# Shaping an antibody against a STAS/SEC14 domain protein

An arginine stood at the heart of the binding site, on a helix that also presented small hydrophobic side chains and a glutamate. It belonged to the target, a STAS/SEC14 domain-containing protein from an unclassified Sphingomonas. The binder was an antibody Fv of 224 residues.

Target sequence: MSDTTQKFTVRYDAGSRTLHWRMAGFWNPEDVTAFALAMRAAVEPLGDPTPQMRGLCDSRDFPVQSAEVAQALGHLNRMIQSVRRGPTAIVVGSMMNKLQAERALQSPNLRVFLDMEEARAWLDQHALQ

Starting design: VH: QVQLVQSGGGVVQPGRSLKLSCLASGYNITDHEANWVKQRPGRGLEWIGRIDSKTGGTHYNQDFKDRFTISRDKSKNTLYLQMNSLRPEDTAVYYCAREENNALADWGQGTLVTVSS VL: DIQMTQSPSTLSASVGDRVTITCKASENILNFLSWYQQKPGKAPKLLIYGASNLQTGVPSRFSGSGSGTDFTLTISSLQPDDFATYYCGQSFIFTVTFGQGTKVEVK

Structure prediction before any mutation:
Amino acid sequence: MSDTTQKFTVRYDAGSRTLHWRMAGFWNPEDVTAFALAMRAAVEPLGDPTPQMRGLCDSRDFPVQSAEVAQALGHLNRMIQSVRRGPTAIVVGSMMNKLQAERALQSPNLRVFLDMEEARAWLDQHALQ
Amino acid sequence: QVQLVQSGGGVVQPGRSLKLSCLASGYNITDHEANWVKQRPGRGLEWIGRIDSKTGGTHYNQDFKDRFTISRDKSKNTLYLQMNSLRPEDTAVYYCAREENNALADWGQGTLVTVSS
Amino acid sequence: DIQMTQSPSTLSASVGDRVTITCKASENILNFLSWYQQKPGKAPKLLIYGASNLQTGVPSRFSGSGSGTDFTLTISSLQPDDFATYYCGQSFIFTVTFGQGTKVEVK
């Protein structure tokens, strides 16, 4: 039986220099806090300045969230983008989710996709310094 | 049980350097992040920076980044603050603190540094 | 850079009073807010972490509330040991910033 109750995962892969995260299910504000801690734990050990890295988010199982959660995630994204440099690809499960993500996650070098392979291709086009 | 015992302070002339020490006991420094905090006489708390003792990764307050360096020695369970090009405004008590639950949970006793002309 | 603003700067109170201290963040910091107590000549002591969680060994008359940008430390019935300076501190994403402090002194 696979564990389907896990609401997120975060992992940095040093070999590909890619921060991977997955988001799933309906969240409450406490889930955003736990996610923020996981994101910090993945990035903070890399030091200051943080090395350039790719970001790849799998949010295909992440439904439209409450306004409160969406606003908190948008703010968290802005804070992380202020310290993490490089392209970020967000993969979503529907056009509705794409529109919400684009409103909430307005950042340079961040792009939202419906298709995982398109997201990977786009990330591969960016050279990291 | 957790104790942070600080040393290395004193009176120094402007322009000189000083290295502060923070000896941890009751836990392994690789299990918790550590922070340094400055407090000028009669003033509030000012964060200097943080270190992840397992990796050596650091983050700094921009005001200190060019002159202060945080490091550690895992084998001695000790944290350090290297202060260079000291100025009179660096006169302060310096604290090391162990981080737990994203808060500064345990504090050293503080080390007074006086930079006098 | 996240700014933390405490109010009031100084508060005069009597033993038995209910004391409230507020802390406002310049940006949403979720619940990454801690409260510290400091007495003259001593290191700060953690009272509250995660906005509302009481640190081990801290008396239950201390409580914290709030999230986002507005936070409150409450002392339900002030005791003689509680005359001190209180600081809030945020630890959201990589940096730490403290409020300027609130001195609670004898009325």

All structures and binding effects described here were predicted by computation, and none was measured at the bench. Antibody residues carry H: for the heavy chain or L: for the light chain, and target residues have no prefix. Numbering runs sequentially along each chain.

In the starting design, Arg40 formed salt bridges with H:Glu33 and H:Glu99, while Glu44 paired with H:Arg50. CDR-H2 lay along the stretch from Pro45 to Asp48, and the light chain covered the helical surfaces around Leu37 and Met79. Each mutant was built on, and compared with, the best design so far, called the current lead.

## The helical face around Leu37 and Arg40

The first mutant, H:N102D, replaced a CDR-H3 asparagine that rested against Leu37. In simulations of the complex, it was predicted to bind far less favorably than the starting design. No reliable pose emerged, so its contacts could not be read. Since the two side chains are similar in shape, a charge beside the leucine was a plausible cause.

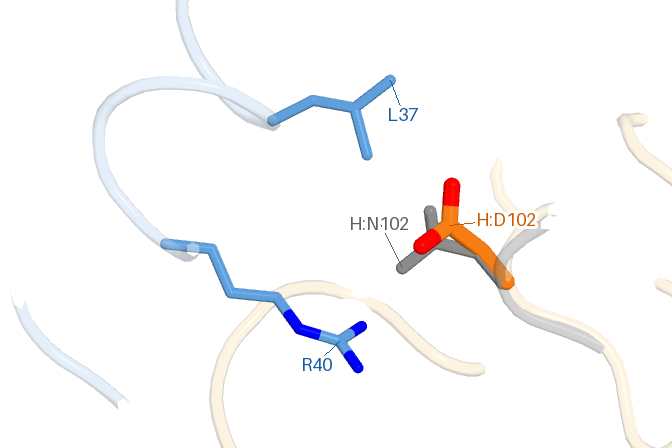
H:N102D is laid onto the earlier pose near Leu37 and Arg40, with the old side chain gray, the new one orange and target residues blue. The close-ups each come from a single predicted structure, whose polar contacts are dashed; the text goes by what most predictions agree on, which may be fewer bonds.

L:F32L exchanged the CDR-L1 ring covering Thr33, Ala36 and Leu37 for a smaller hydrophobic group. The substitution seemed to leave predicted complex formation about the same, and it was not kept. Leucine still reached Thr33 and Leu37, which suggested that neither the aromatic ring nor its contact with Ala36 was essential.

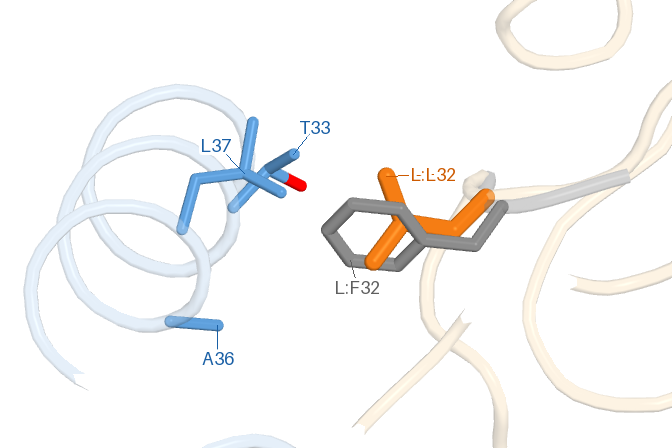
L:F32L is shown with Thr33, Ala36 and Leu37.

L:F32Y instead added a hydroxyl to the same ring. Incorporating it was predicted to reduce affinity. The antibody adopted a different pose, with L:Tyr32 against Met79. The original site may have had little room for a longer side chain with a polar tip.

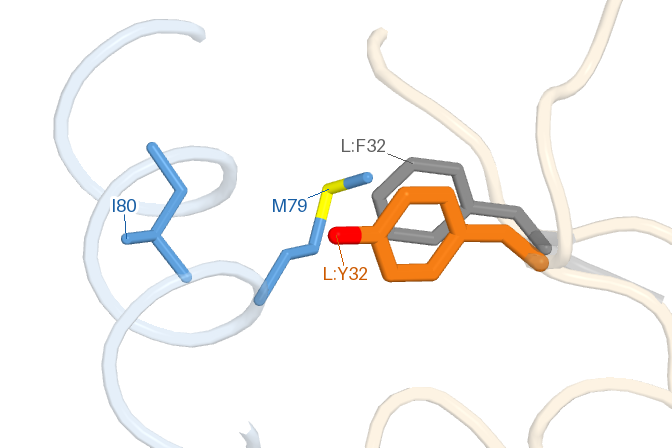
L:F32Y is shown near Met79 and Ile80, with the old binder laid onto the new pose.

The next mutant enlarged that ring with L:F32W and added L:S91T, at a CDR-L3 serine whose backbone hydrogen-bonded to Arg40. In short, much worse binding was expected. The antibody could not be placed with confidence. Crowding by the indole or the branched threonine was possible, but their effects could not be separated.

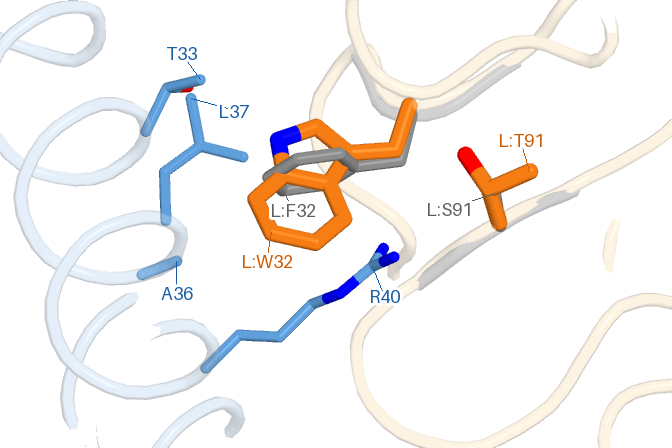
L:F32W and L:S91T are laid onto the earlier pose beside Thr33, Ala36, Leu37 and Arg40.

L:F94D put a carboxylate in place of the CDR-L3 ring nestled among Arg40, Val43, Glu44 and Val83. The modelled mutant bound far less favorably than the current lead, still the starting design. It yielded no dependable pose. Aspartate probably sacrificed the packing against both valines while bringing a negative charge close to Glu44.

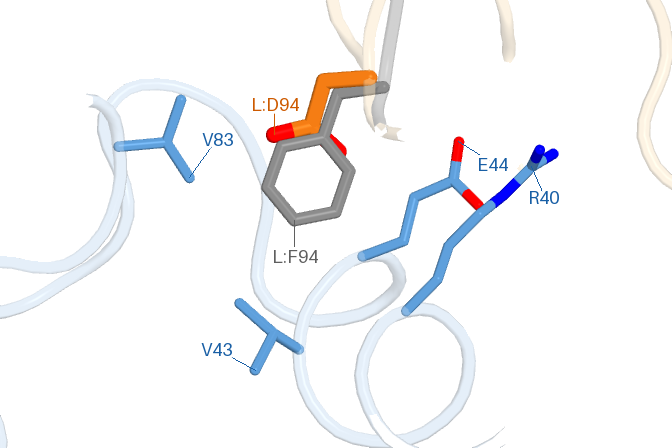
L:F94D is laid onto the earlier pose among Arg40, Val43, Glu44 and Val83.

## The flanks at Pro45 and His75

H:D52H altered a CDR-H2 aspartate that only grazed Pro45. Relative to the current lead, it seemed to favor complex formation in the model, and it was carried forward. The histidine settled against Pro45. Ring-to-ring packing was a likely benefit, as was the removal of an acid from the neighborhood of Glu44.

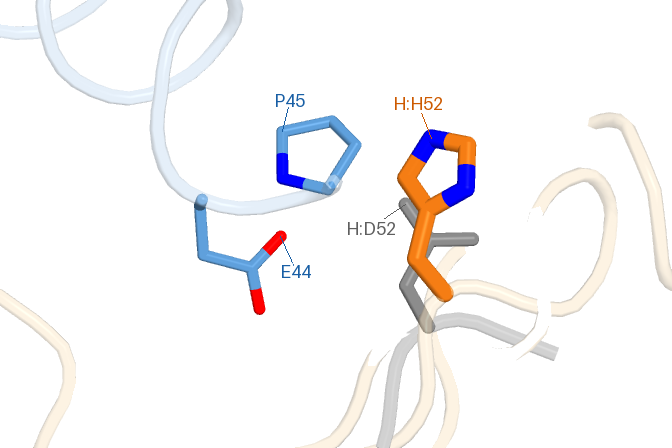
H:D52H is shown with Glu44 and Pro45.

L:N28D and L:F32R brought two charges into CDR-L1. L:Asn28 had touched His75 and made a backbone hydrogen bond to it, while L:Phe32 had covered the patch around Leu37. The pair was predicted to reduce affinity. Aspartate stayed against His75 without the hydrogen bond, and arginine merely brushed Thr33 and Leu37. Nearby, L:Phe92 traded His75 for Ala36 and a backbone hydrogen bond to Arg40, and L:Phe94 traded Arg40 for Ile80. Lost hydrophobic cover was a reasonable explanation, although neither substitution was tested alone.

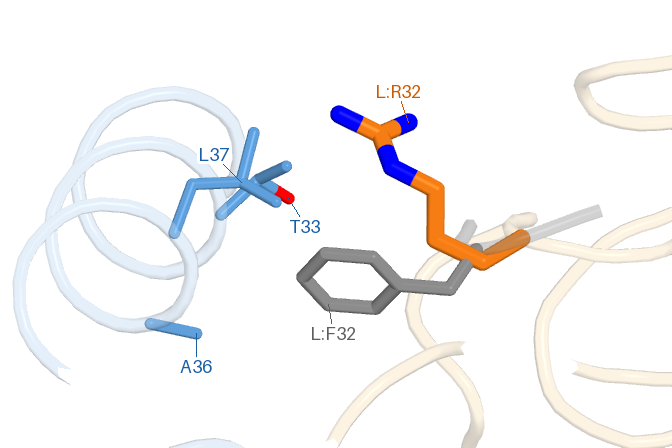
L:F32R is shown with Thr33, Ala36 and Leu37.

H:H52D restored aspartate where histidine met Pro45, and was paired with H:G57S, at a glycine in faint contact with Pro45 and Gly47. The forecast was much worse binding. H:Ser57 touched Pro45 and hydrogen-bonded to the backbones of Glu44, Pro45 and Gly47, and L:Ile93 reached Leu76. However, H:Asp52 and H:Thr55 no longer packed against Pro45, and L:Phe94 lost Arg40. Removing the histidine probably explained part of the decline, and replacing a flexible glycine may have added to it. New hydrogen bonds alone did not make a better design.

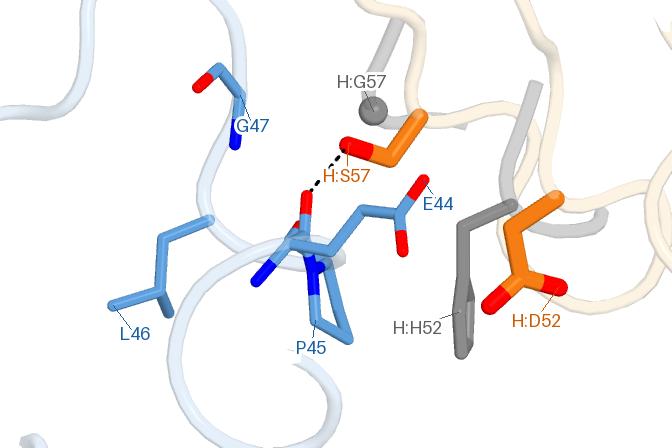
H:G57S and H:H52D are shown with Glu44, Pro45, Leu46 and Gly47.

H:S53T and H:T55S added a methyl group at one CDR-H2 position and removed one at another. H:Ser53 had no lasting target contact, whereas H:Thr55 touched Pro45 and hydrogen-bonded to its backbone. In simulations, this mutant was predicted to bind more favorably than the current lead, and both substitutions were kept. H:Ser55 preserved both interactions, H:Thr53 remained without a steady partner, and L:Ile93 gained contact with Leu76. The local contacts did not explain the gain, and neither substitution could be credited alone.

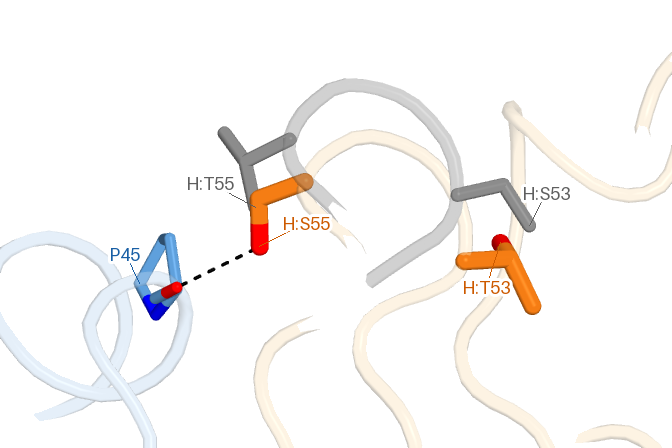
H:T55S and H:S53T are shown with Pro45.

H:H52D and H:S55T then returned two residues lying against Pro45 to their starting identities, leaving H:Thr53 in place. The pair seemed to strongly disfavor complex formation in the model. Both side chains now only skimmed the proline, and the hydrogen bond to its backbone was gone. A close fit around Pro45 appeared to matter, and H:Thr53 alone did not sustain the advantage.

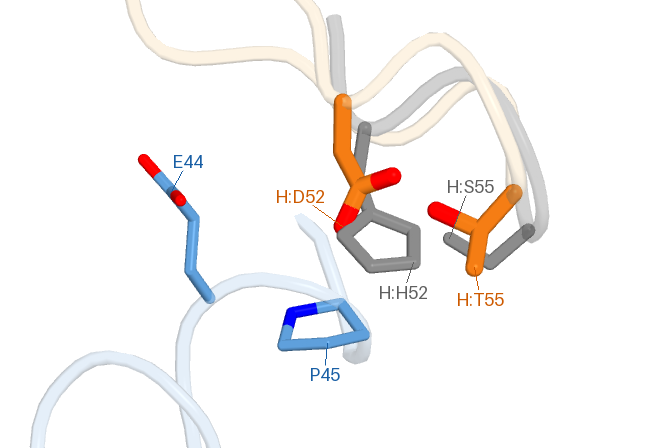
H:H52D and H:S55T are shown with Glu44 and Pro45.

## The rim of the site

L:L30T shortened a CDR-L1 leucine that lay against Val32 and Ala72. Incorporating it was expected to reduce affinity. Threonine gave up those contacts for a hydrogen bond to Thr33. Among other shifts, L:Phe32 lost Ala36, L:Phe94 exchanged Glu44 for Ile80, and L:Ile93 exchanged a backbone hydrogen bond to Arg40 for packing. The new polar contact apparently did not repay the lost hydrophobic ones.

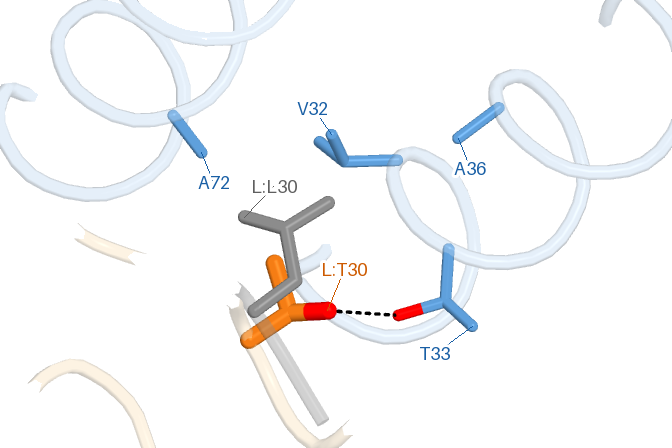
L:L30T is shown with Val32, Thr33, Ala36 and Ala72.

H:H52F changed the ring resting on Pro45, while L:E27Y replaced a glutamate that by then scarcely reached Met79. In brief, the prediction was much worse binding. Phenylalanine touched Glu44 and Pro45, tyrosine met His75, and L:Ile93 reached Met79. Yet the salt bridges from H:Glu33 to Arg40 and from H:Lys65 to Asp48 disappeared, as did the packing of H:Ser55 against Pro45. Either larger side chain might have nudged the interface out of register.

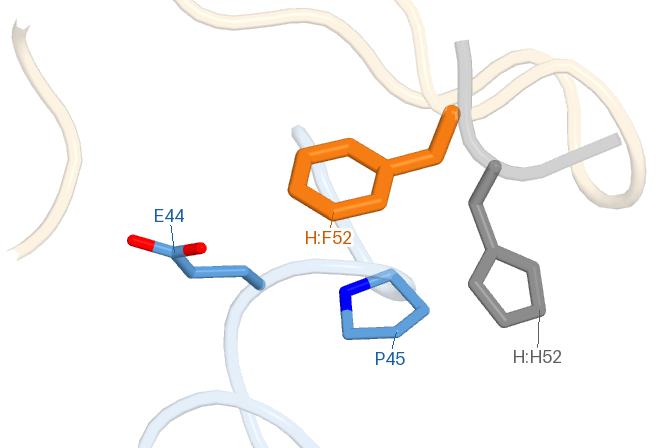
H:H52F is shown with Glu44 and Pro45.

H:N28T changed a CDR-H1 residue with no persistent target contact. In the simulated complex, the mutant was expected to bind about as favorably as the current lead, which was retained. Threonine also stayed clear of the target, probably explaining the lack of effect.

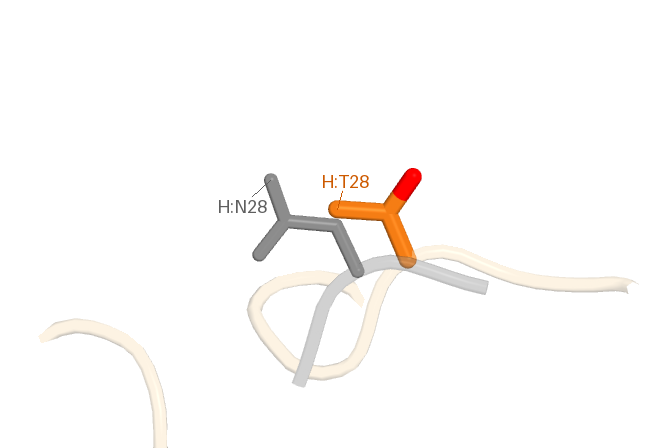
H:N28T is shown with no target residue close enough to be drawn.

## The charged center at Arg40 and Glu44

L:S91R placed a long, positive side chain where serine now made only glancing contact with Arg40. Relative to the current lead, it was predicted to favor complex formation, and it was carried forward. L:Arg91 lay against Arg40, made a backbone hydrogen bond to it, and formed a salt bridge with Glu44. L:Phe92 also gained a backbone hydrogen bond to Arg40, and L:Ile93 met Met79. Meanwhile, Arg40 lost its salt bridges with H:Glu33 and H:Glu99 but was no longer close to the positive H:Arg50. Arginines can stack despite their like charges, especially with a carboxylate nearby, and the rearranged network apparently outweighed the lost bridges.

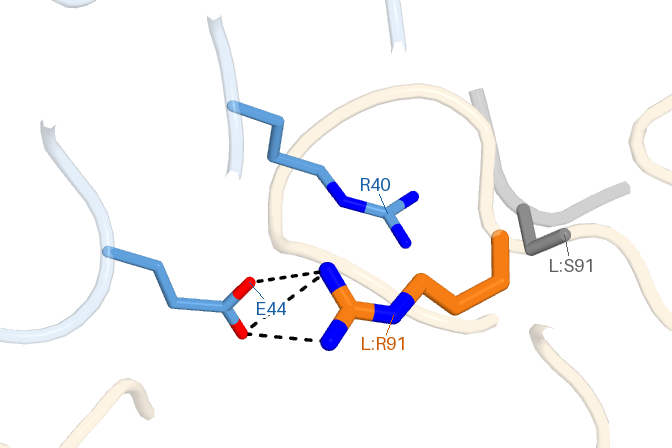
L:S91R is shown with Arg40 and Glu44.

L:R91V replaced the arginine engaging Arg40 and Glu44 with a short, branched side chain. This substitution was predicted to reduce affinity sharply. Valine hardly reached Arg40, which also lost a hydrogen bond from H:Asn102 and its packing with L:Phe94. The H:Glu99 salt bridge returned, but so did the close approach of H:Arg50 to Arg40. The arginine's reach and charge probably held the rearranged network together.

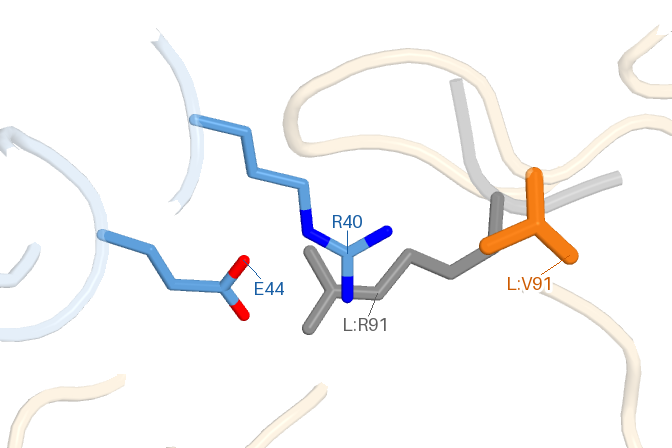
L:R91V is shown with Arg40 and Glu44.

## The interface as a whole

The best design carried H:D52H, H:S53T, H:T55S and L:S91R. It was predicted to be far better than the starting design, and its interface was modelled with confidence.

Final design: VH: QVQLVQSGGGVVQPGRSLKLSCLASGYNITDHEANWVKQRPGRGLEWIGRIHTKSGGTHYNQDFKDRFTISRDKSKNTLYLQMNSLRPEDTAVYYCAREENNALADWGQGTLVTVSS VL: DIQMTQSPSTLSASVGDRVTITCKASENILNFLSWYQQKPGKAPKLLIYGASNLQTGVPSRFSGSGSGTDFTLTISSLQPDDFATYYCGQRFIFTVTFGQGTKVEVK

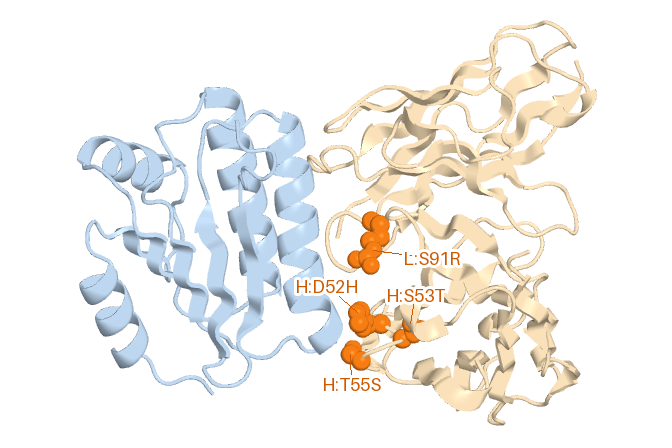
The final complex is shown with the target pale blue, the binder pale orange and the side chains that differ from the start as orange spheres.

At the center of this target, the predictions favored L:Arg91, long enough to lie along Arg40 and pair with Glu44, together with a neutral H:Asn102. Around that center they favored hydrophobic cover: L:Phe94 over Val43 and Val83, L:Leu30 by Val32 and Ala72, and phenylalanine or leucine at L:32 over Leu37. L:Phe92 covered His75, Leu76 and Met79, although it was never varied. At Pro45, the preference was for histidine at H:52 and a small hydrogen-bonding serine at H:55, introduced together with H:Thr53.

The predictions disfavored aspartate at H:52, H:102 or L:94, threonine at L:30, tyrosine at L:32 and valine at L:91. They also argued against adding aromatic bulk or hydrogen bonds where existing packing and salt bridges were lost in exchange.